# A nanobody on the helical face of FliS

The nanobody covered a helical surface of FliS, a flagellar secretion chaperone from Nitrospirota. Exposed glycines and hydrophobic side chains made up much of this surface, with polar and charged residues around them.

Target sequence: MLTSYTRQYQQTQIMTSSGVQIVVLLYDAAIQSIELARRGIETNNLQDKGRFLGRAISIVGELNSVLDFERGGEIARSLRRLYEYMLTELVAANARHNTRHLDGPLRCLTTLRDGWREVAAQQQTPVAAGR

Starting nanobody: EVQLVESGGGLVQAGGSLRLSCVASGIDISDDMLAWYRQPPGNERDWVATIVGRIKVYADSVKGRFTVSRDNAKNTLYLQMNSLEPEDTATYYCWDNDNDIWGQGTLVTVSS

Computed backbone of the complex, before any changes:
């Protein structure tokens, strides 16, 4: 299911309003997965912890993989560093059974999601939407 | 019976290479989050590498030297270990995170 959204985005290779909205959905899914994993750790539900951390790692990893534009410049390199930081922390949360490792990734994903939502809103403006 | 069985450990000189295998039986690990851990003598178990889908994540201490992979047709997880150092001496365990199953471990000894 997640791979289907990522593949669809890559196949179009177009940053349309629907493409930006798909990216927002991926951030929302990663955030939700992290919150479910937190509950798994807090309730000692190792199956839920692993399932939802695995999902979050997959989402962030796919976002990282499609970010590598040859022409992406310093912004792309900065995002890559952030995604790699998040991946390391998510694995640490799983390995150490410790919710403290989730706080950084959650803050980063929330900030990035809000930024992408702002981009999506600008594409929907009547002057710029290209209807 | 559901189990994970590691193999490929042994004695190797520093700078050498080993390939560890973890064969699953009784379960299908194709879509699972899988990991390698190691326990150095007298120490706690340390994370080494994780694979989920096509995403591979490594501990800093092994990055660039170790490669995790899997062969879904053989239901097997691998760890290719290159440029081995004495500090890599440990019992290596595979873990299927989705089913919370650990292997019994395989000992790797790296001599100077």
């Amino acid at each position: 299911m997640l791979t289907s959204y990522t593949r669809q985005y890559q196949q179009t290779q177009i940053m349309t309003s629907s493409g930006v909205q798909i990216v927002v959905l991926l951030y929302d899914a990663a955030i939700q997965s992290i919150e479910l994993a937190r509950r798994g750790i807090e309730t000692n539900n190792l199956q839920d912890k692993g399932r939802f951390l695995g999902r979050a790692i997959s989402i962030v990893g796919e976002l990282n993989s499609v970010l590598d534009f040859e022409r992406g410049g310093e912004i792309a390199r900065s995002l890559r560093r952030l995604y790699e930081y998040m991946l390391t922390e998510l694995v640490a949360a799983n390995a150490r059974h410790n919710t403290r490792h989730l706080d950084g990734p959650l803050r980063c994903l929330t900030t990035l999601r809000d930024g992408w939502r702002e981009v999506a809103a600008q594409q929907q403006t009547p002057v710029a939407a290209g209807r | 019976e559901v189990q994970l069985v590691e193999s490929g450990g042994g004695l190797v000189q520093a700078g050498g290479s080993l390939r560890l295998s973890c064969v699953a039986s009784g379960i299908d690990i194709s879509d699972d989050m899988l990991a390698w851990y190691r326990q150095p003598p007298g120490n706690e178990r340390d994370w080494v590498a994780t694979i989920v889908g096509r995403i591979k994540v490594y501990a800093d201490s092994v990055k660039g030297r170790f490669t995790v992979s899997r062969d879904n047709a053989k239901n097997t997880l691998y760890l290719q270990m290159n440029s081995l150092e004495p500090e890599d001496t440990a019992t290596y365990y595979c873990w299927d995170n989705d089913n919370d199953i650990w292997g019994q471990g395989t000992l790797v000894t790296v001599s100077s």

The structures were computed, and every statement about binding is a prediction with no affinity measurement behind it. Residues are numbered sequentially along each chain.

In the starting model, the binder's M33 in CDR1 and N97 in CDR3 lay near target G50, G54 and N94. CDR2 reached across target I57, G61, E62, L87 and V91, while framework residues Y37 and W47 rested on target A95 and V91, respectively.

## The CDR2 loop

The first candidate carried R54->K, replacing an arginine that formed a salt bridge with target E62. Predicted binding was weaker, and the complex could not be modelled reliably. Lysine kept the charge, so arginine's reach or its forked hydrogen-bonding group probably mattered too.

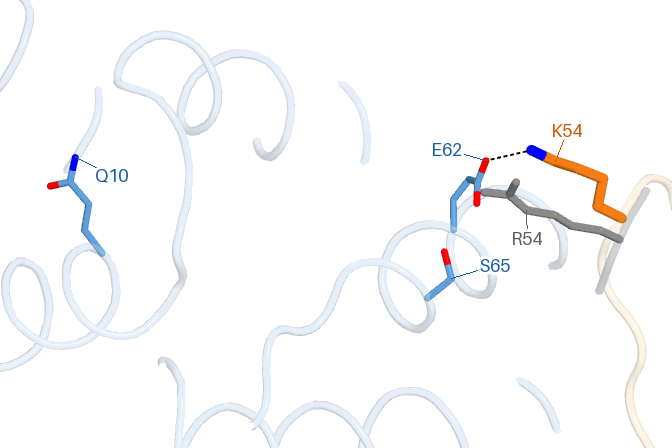
R54->K near target Q10, E62 and S65, with the old side chain in gray, the new one in orange and target residues in blue. Each close-up shows one of several predicted models, with close polar atoms joined by dashes; the discussion ignores those that don't recur across predictions.

K56->T changed a CDR2 residue that had no consistent contact with FliS. It scored above the start and became the best design so far. Threonine made no lasting contact either, and the binder's W95 ceased to pack against target N94, so the contacts did not explain the gain.

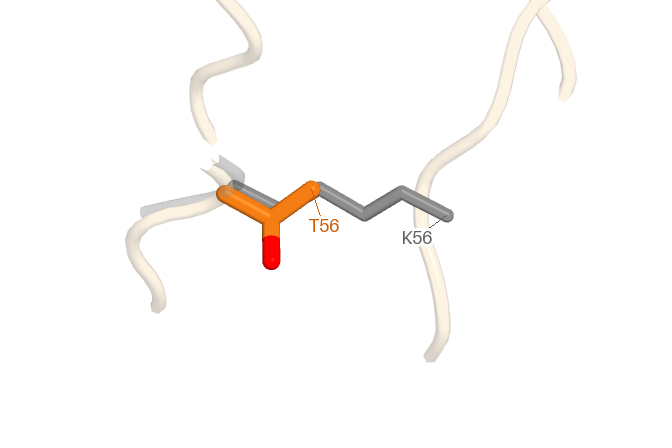
K56->T, with no target residue close enough to draw.

The neighbouring isoleucine, which lay against target G61 and E62, was changed by I55->M. Predicted affinity fell sharply, and no dependable pose emerged. A glycine leaves the helix backbone exposed, and flexible methionine may have covered it less snugly than compact, branched isoleucine.

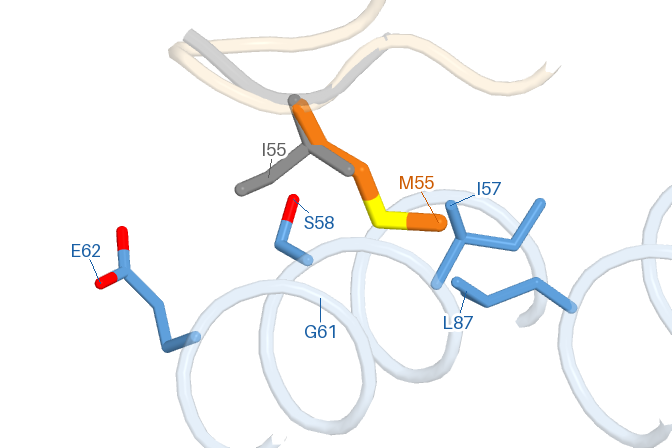
I55->M, laid onto the earlier pose, near target I57, S58, G61, E62 and L87.

## CDR3 and CDR2 across the two helices

In CDR3, N97->L replaced an asparagine that hydrogen-bonded to target N94. The edit was predicted to be very harmful, and the binder's placement became uncertain. Leucine is similar in size but its side chain cannot form hydrogen bonds, which likely accounted for the loss.

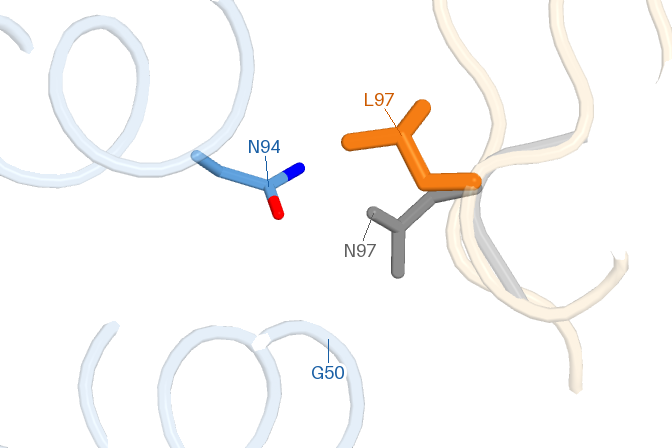
N97->L, laid onto the earlier pose, beside target G50 and N94.

Another candidate combined R54->H, at the salt bridge to target E62, with V57->L, at a valine resting on target L87 and V91. It scored far below the best design so far and gave no reliable pose. Histidine is shorter than arginine and mostly uncharged, and leucine may have crowded the valine's site, but their effects could not be separated.

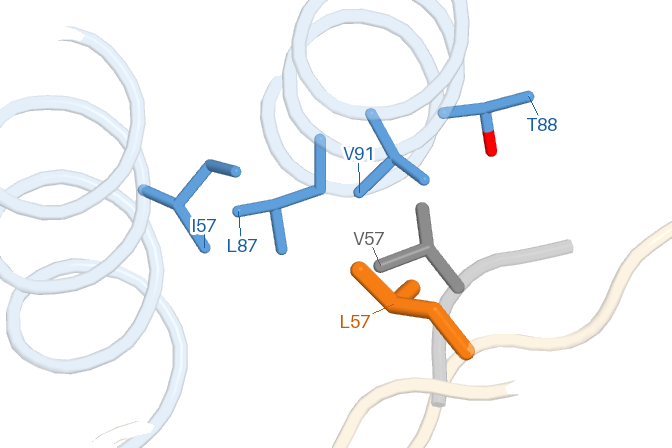
V57->L among target I57, L87, T88 and V91.

I55->L exchanged the isoleucine over target G61 and E62 for its isomer. Predicted binding was much weaker, again without a trustworthy model. Both leucine and methionine lack isoleucine's branch next to the backbone, suggesting that this position depended on shape as well as hydrophobicity.

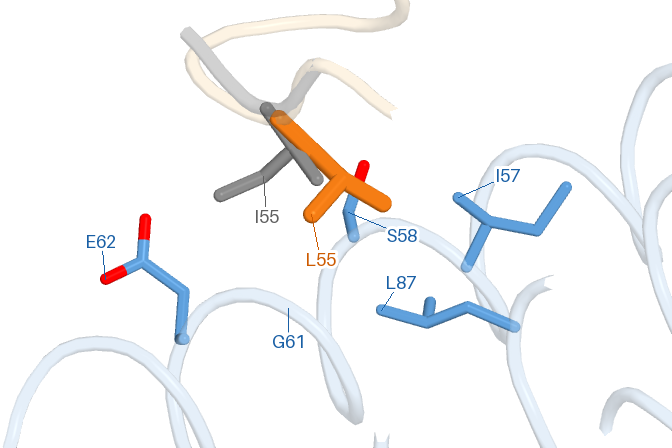
I55->L, laid onto the earlier pose, near target I57, S58, G61, E62 and L87.

At the base of CDR2, T50->V altered a threonine in contact with target V91. This was predicted to strengthen binding greatly, and the edit was carried forward with T56. Valine kept that contact. In the framework, D46 gained a salt bridge to target R96 and W47 spread onto target T88 and A95, although the binder's V52 left target I57. Swapping a hydroxyl for a methyl probably suited the nonpolar V91 and let the framework settle closer.

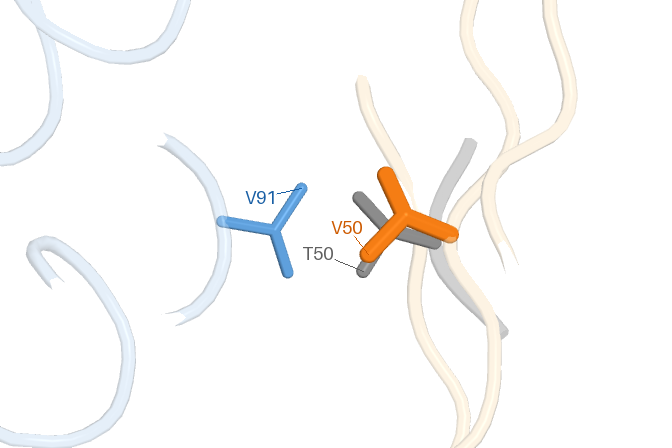
T50->V beside target V91.

N97->S shortened the asparagine, which now hydrogen-bonded both to target N94 and to the backbone of target G50. Predicted affinity dropped steeply. Serine only grazed those residues, though the binder's V52 returned to target I57. Polarity alone seemed insufficient without the length to reach these partners.

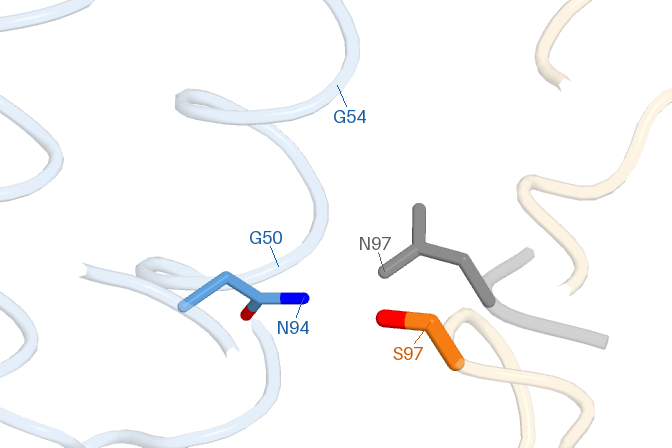
N97->S near target G50, G54 and N94.

V50->P replaced the recently introduced valine against target V91. The candidate scored below the best design so far. Proline still met V91, but the binder's M33 lost contact with target G54. Proline's constrained backbone may have disturbed the strand and the neighbouring CDR1.

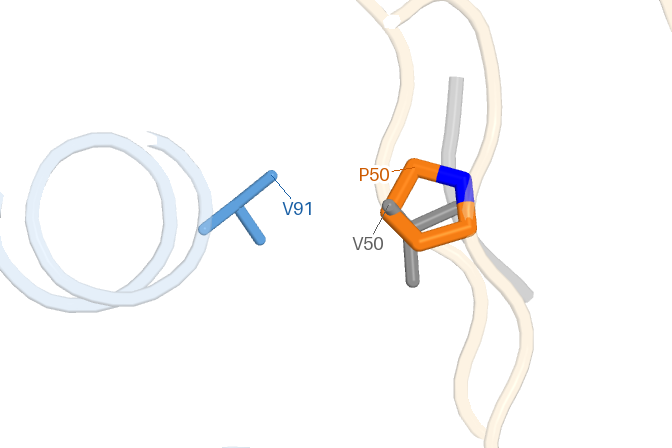
V50->P beside target V91.

## CDR1 and the surrounding positions

In CDR1, M33->L changed a methionine lying over target G54 and I57. The edit was predicted to weaken binding severely. Leucine scarcely reached either residue and the binder shifted on the target, suggesting that the shorter side chain could not span the gap to the helix.

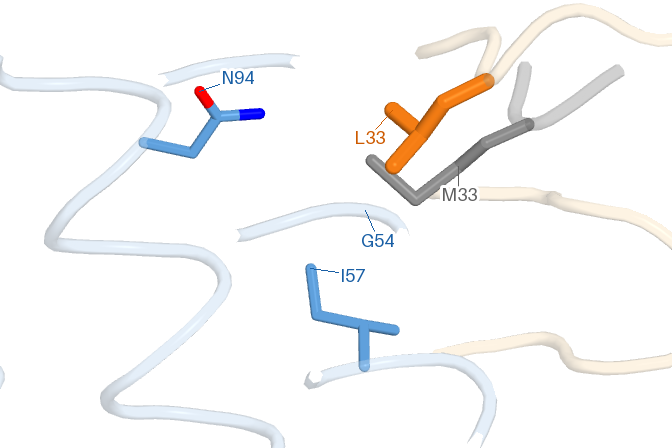
M33->L near target G54, I57 and N94.

Y58->W enlarged a CDR2 tyrosine that only brushed target T88. Predicted binding was weaker. Tryptophan found no stable contact, so its bulk apparently added nothing, although the contacts gave no clear cause for the decline.

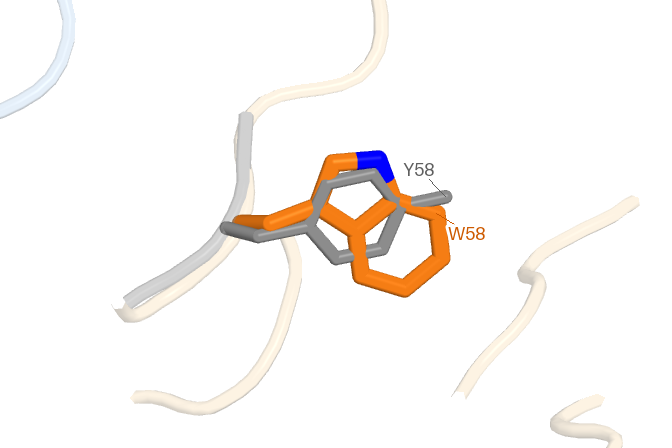
Y58->W, with no target residue close enough to draw.

N97->L was then tried with V50 in place, replacing the asparagine bonded to target N94 and the G50 backbone. It scored far below the best design so far, and the pose was once more unresolved. The gain from V50 evidently could not make up for the missing amide.

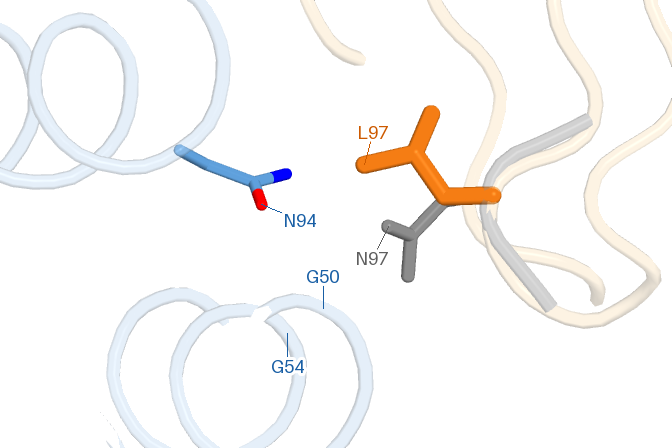
N97->L, laid onto the earlier pose, near target G50, G54 and N94.

The next candidate paired M33->W, over target G54 and I57, with W95->R, at a CDR3 tryptophan only marginally in contact with target N94. Predicted affinity rose, and both edits were kept. W33 covered target G50, L53, G54, I57 and N94, and the binder's V52 regained target I57, while R95 had no steady partner. A broad ring plausibly suited the flat patch left by the glycines, but neither edit was tested alone, so the gain belonged to the pair.

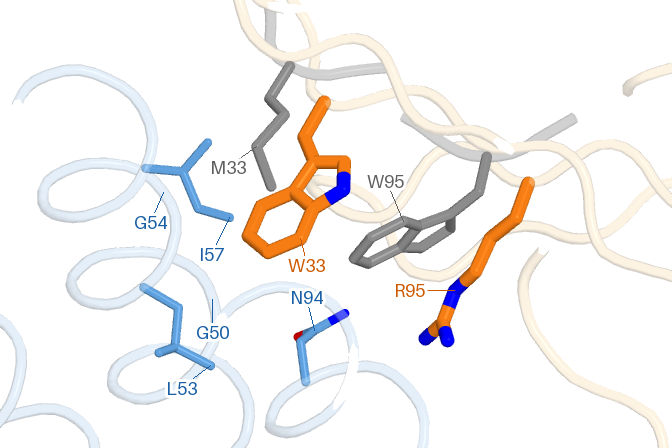
M33->W and W95->R, with target G50, L53, G54, I57 and N94.

W33->L removed the ring spanning target G50, L53, G54, I57 and N94 while retaining R95. It was predicted to be highly harmful. Leucine made only glancing contact with G54 and I57. Elsewhere, the binder's R54 gained a hydrogen bond to target S65 and I55 met target E62, but V52 lost target I57 and R95 came close to the likewise positive target K49. As before, leucine appeared too short to fill the site.

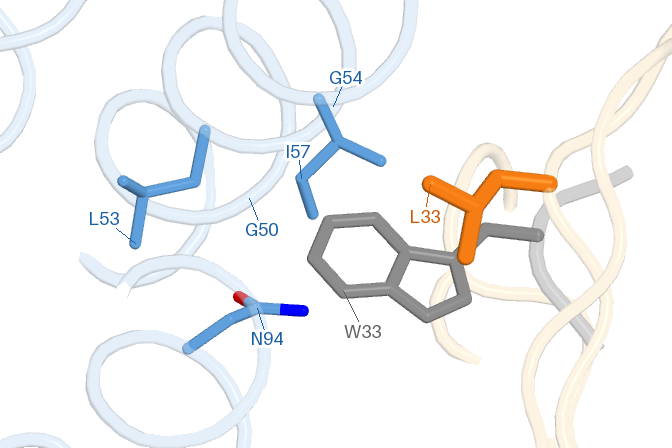
W33->L near target G50, L53, G54, I57 and N94.

W33->D put a small acidic residue in place of the tryptophan on that same patch. Predicted binding was far weaker. Aspartate hardly reached even target G54, and the binder's N97 lost its hydrogen bond to target N94. A short, charged side chain was probably a poor match for this largely nonpolar surface.

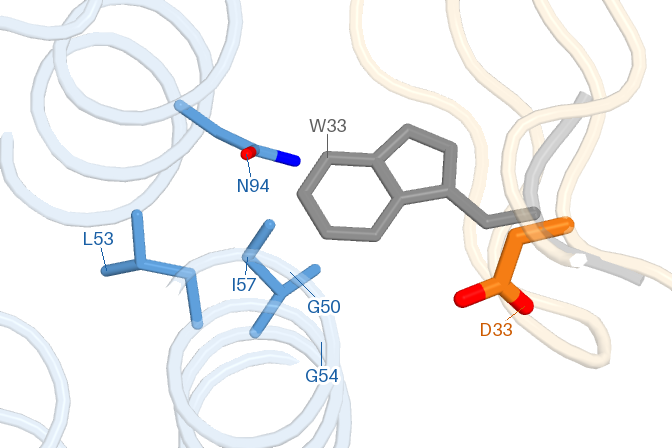
W33->D near target G50, L53, G54, I57 and N94.

## What the surface asks of a binder

The best design overall carried M33->W, T50->V, K56->T and W95->R. Its predicted binding was much stronger than that of the start, and its interface was modelled with confidence.

Final nanobody: EVQLVESGGGLVQAGGSLRLSCVASGIDISDDWLAWYRQPPGNERDWVAVIVGRITVYADSVKGRFTVSRDNAKNTLYLQMNSLEPEDTATYYCRDNDNDIWGQGTLVTVSS

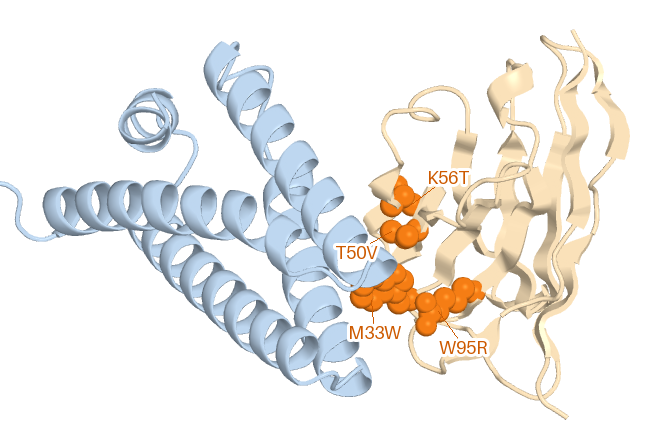
The final complex, with the target in pale blue, the binder in pale orange and side chains that differ from the start as orange spheres.

The predictions favored a long or broad hydrophobic side chain at binder position 33, over target G54 and I57, with tryptophan accompanied by R95 in the best design. They also favored valine at 50 against target V91, isoleucine at 55 over target G61, arginine at 54 opposite target E62, and asparagine at 97 bonding to target N94. Threonine was preferred to lysine at 56, away from direct contact. The binder's Y37, W47, V52 and V57 completed the hydrophobic cover and D46 paired with target R96, though none of these was varied alone.

The choices to avoid, according to the predictions, were leucine or aspartate at binder position 33, proline at 50, lysine at 54, leucine or methionine at 55, tryptophan at 58, leucine or serine at 97, and H54 together with L57. Even conservative edits often scored poorly, suggesting that this surface needed the right reach and branching as much as the right chemical class.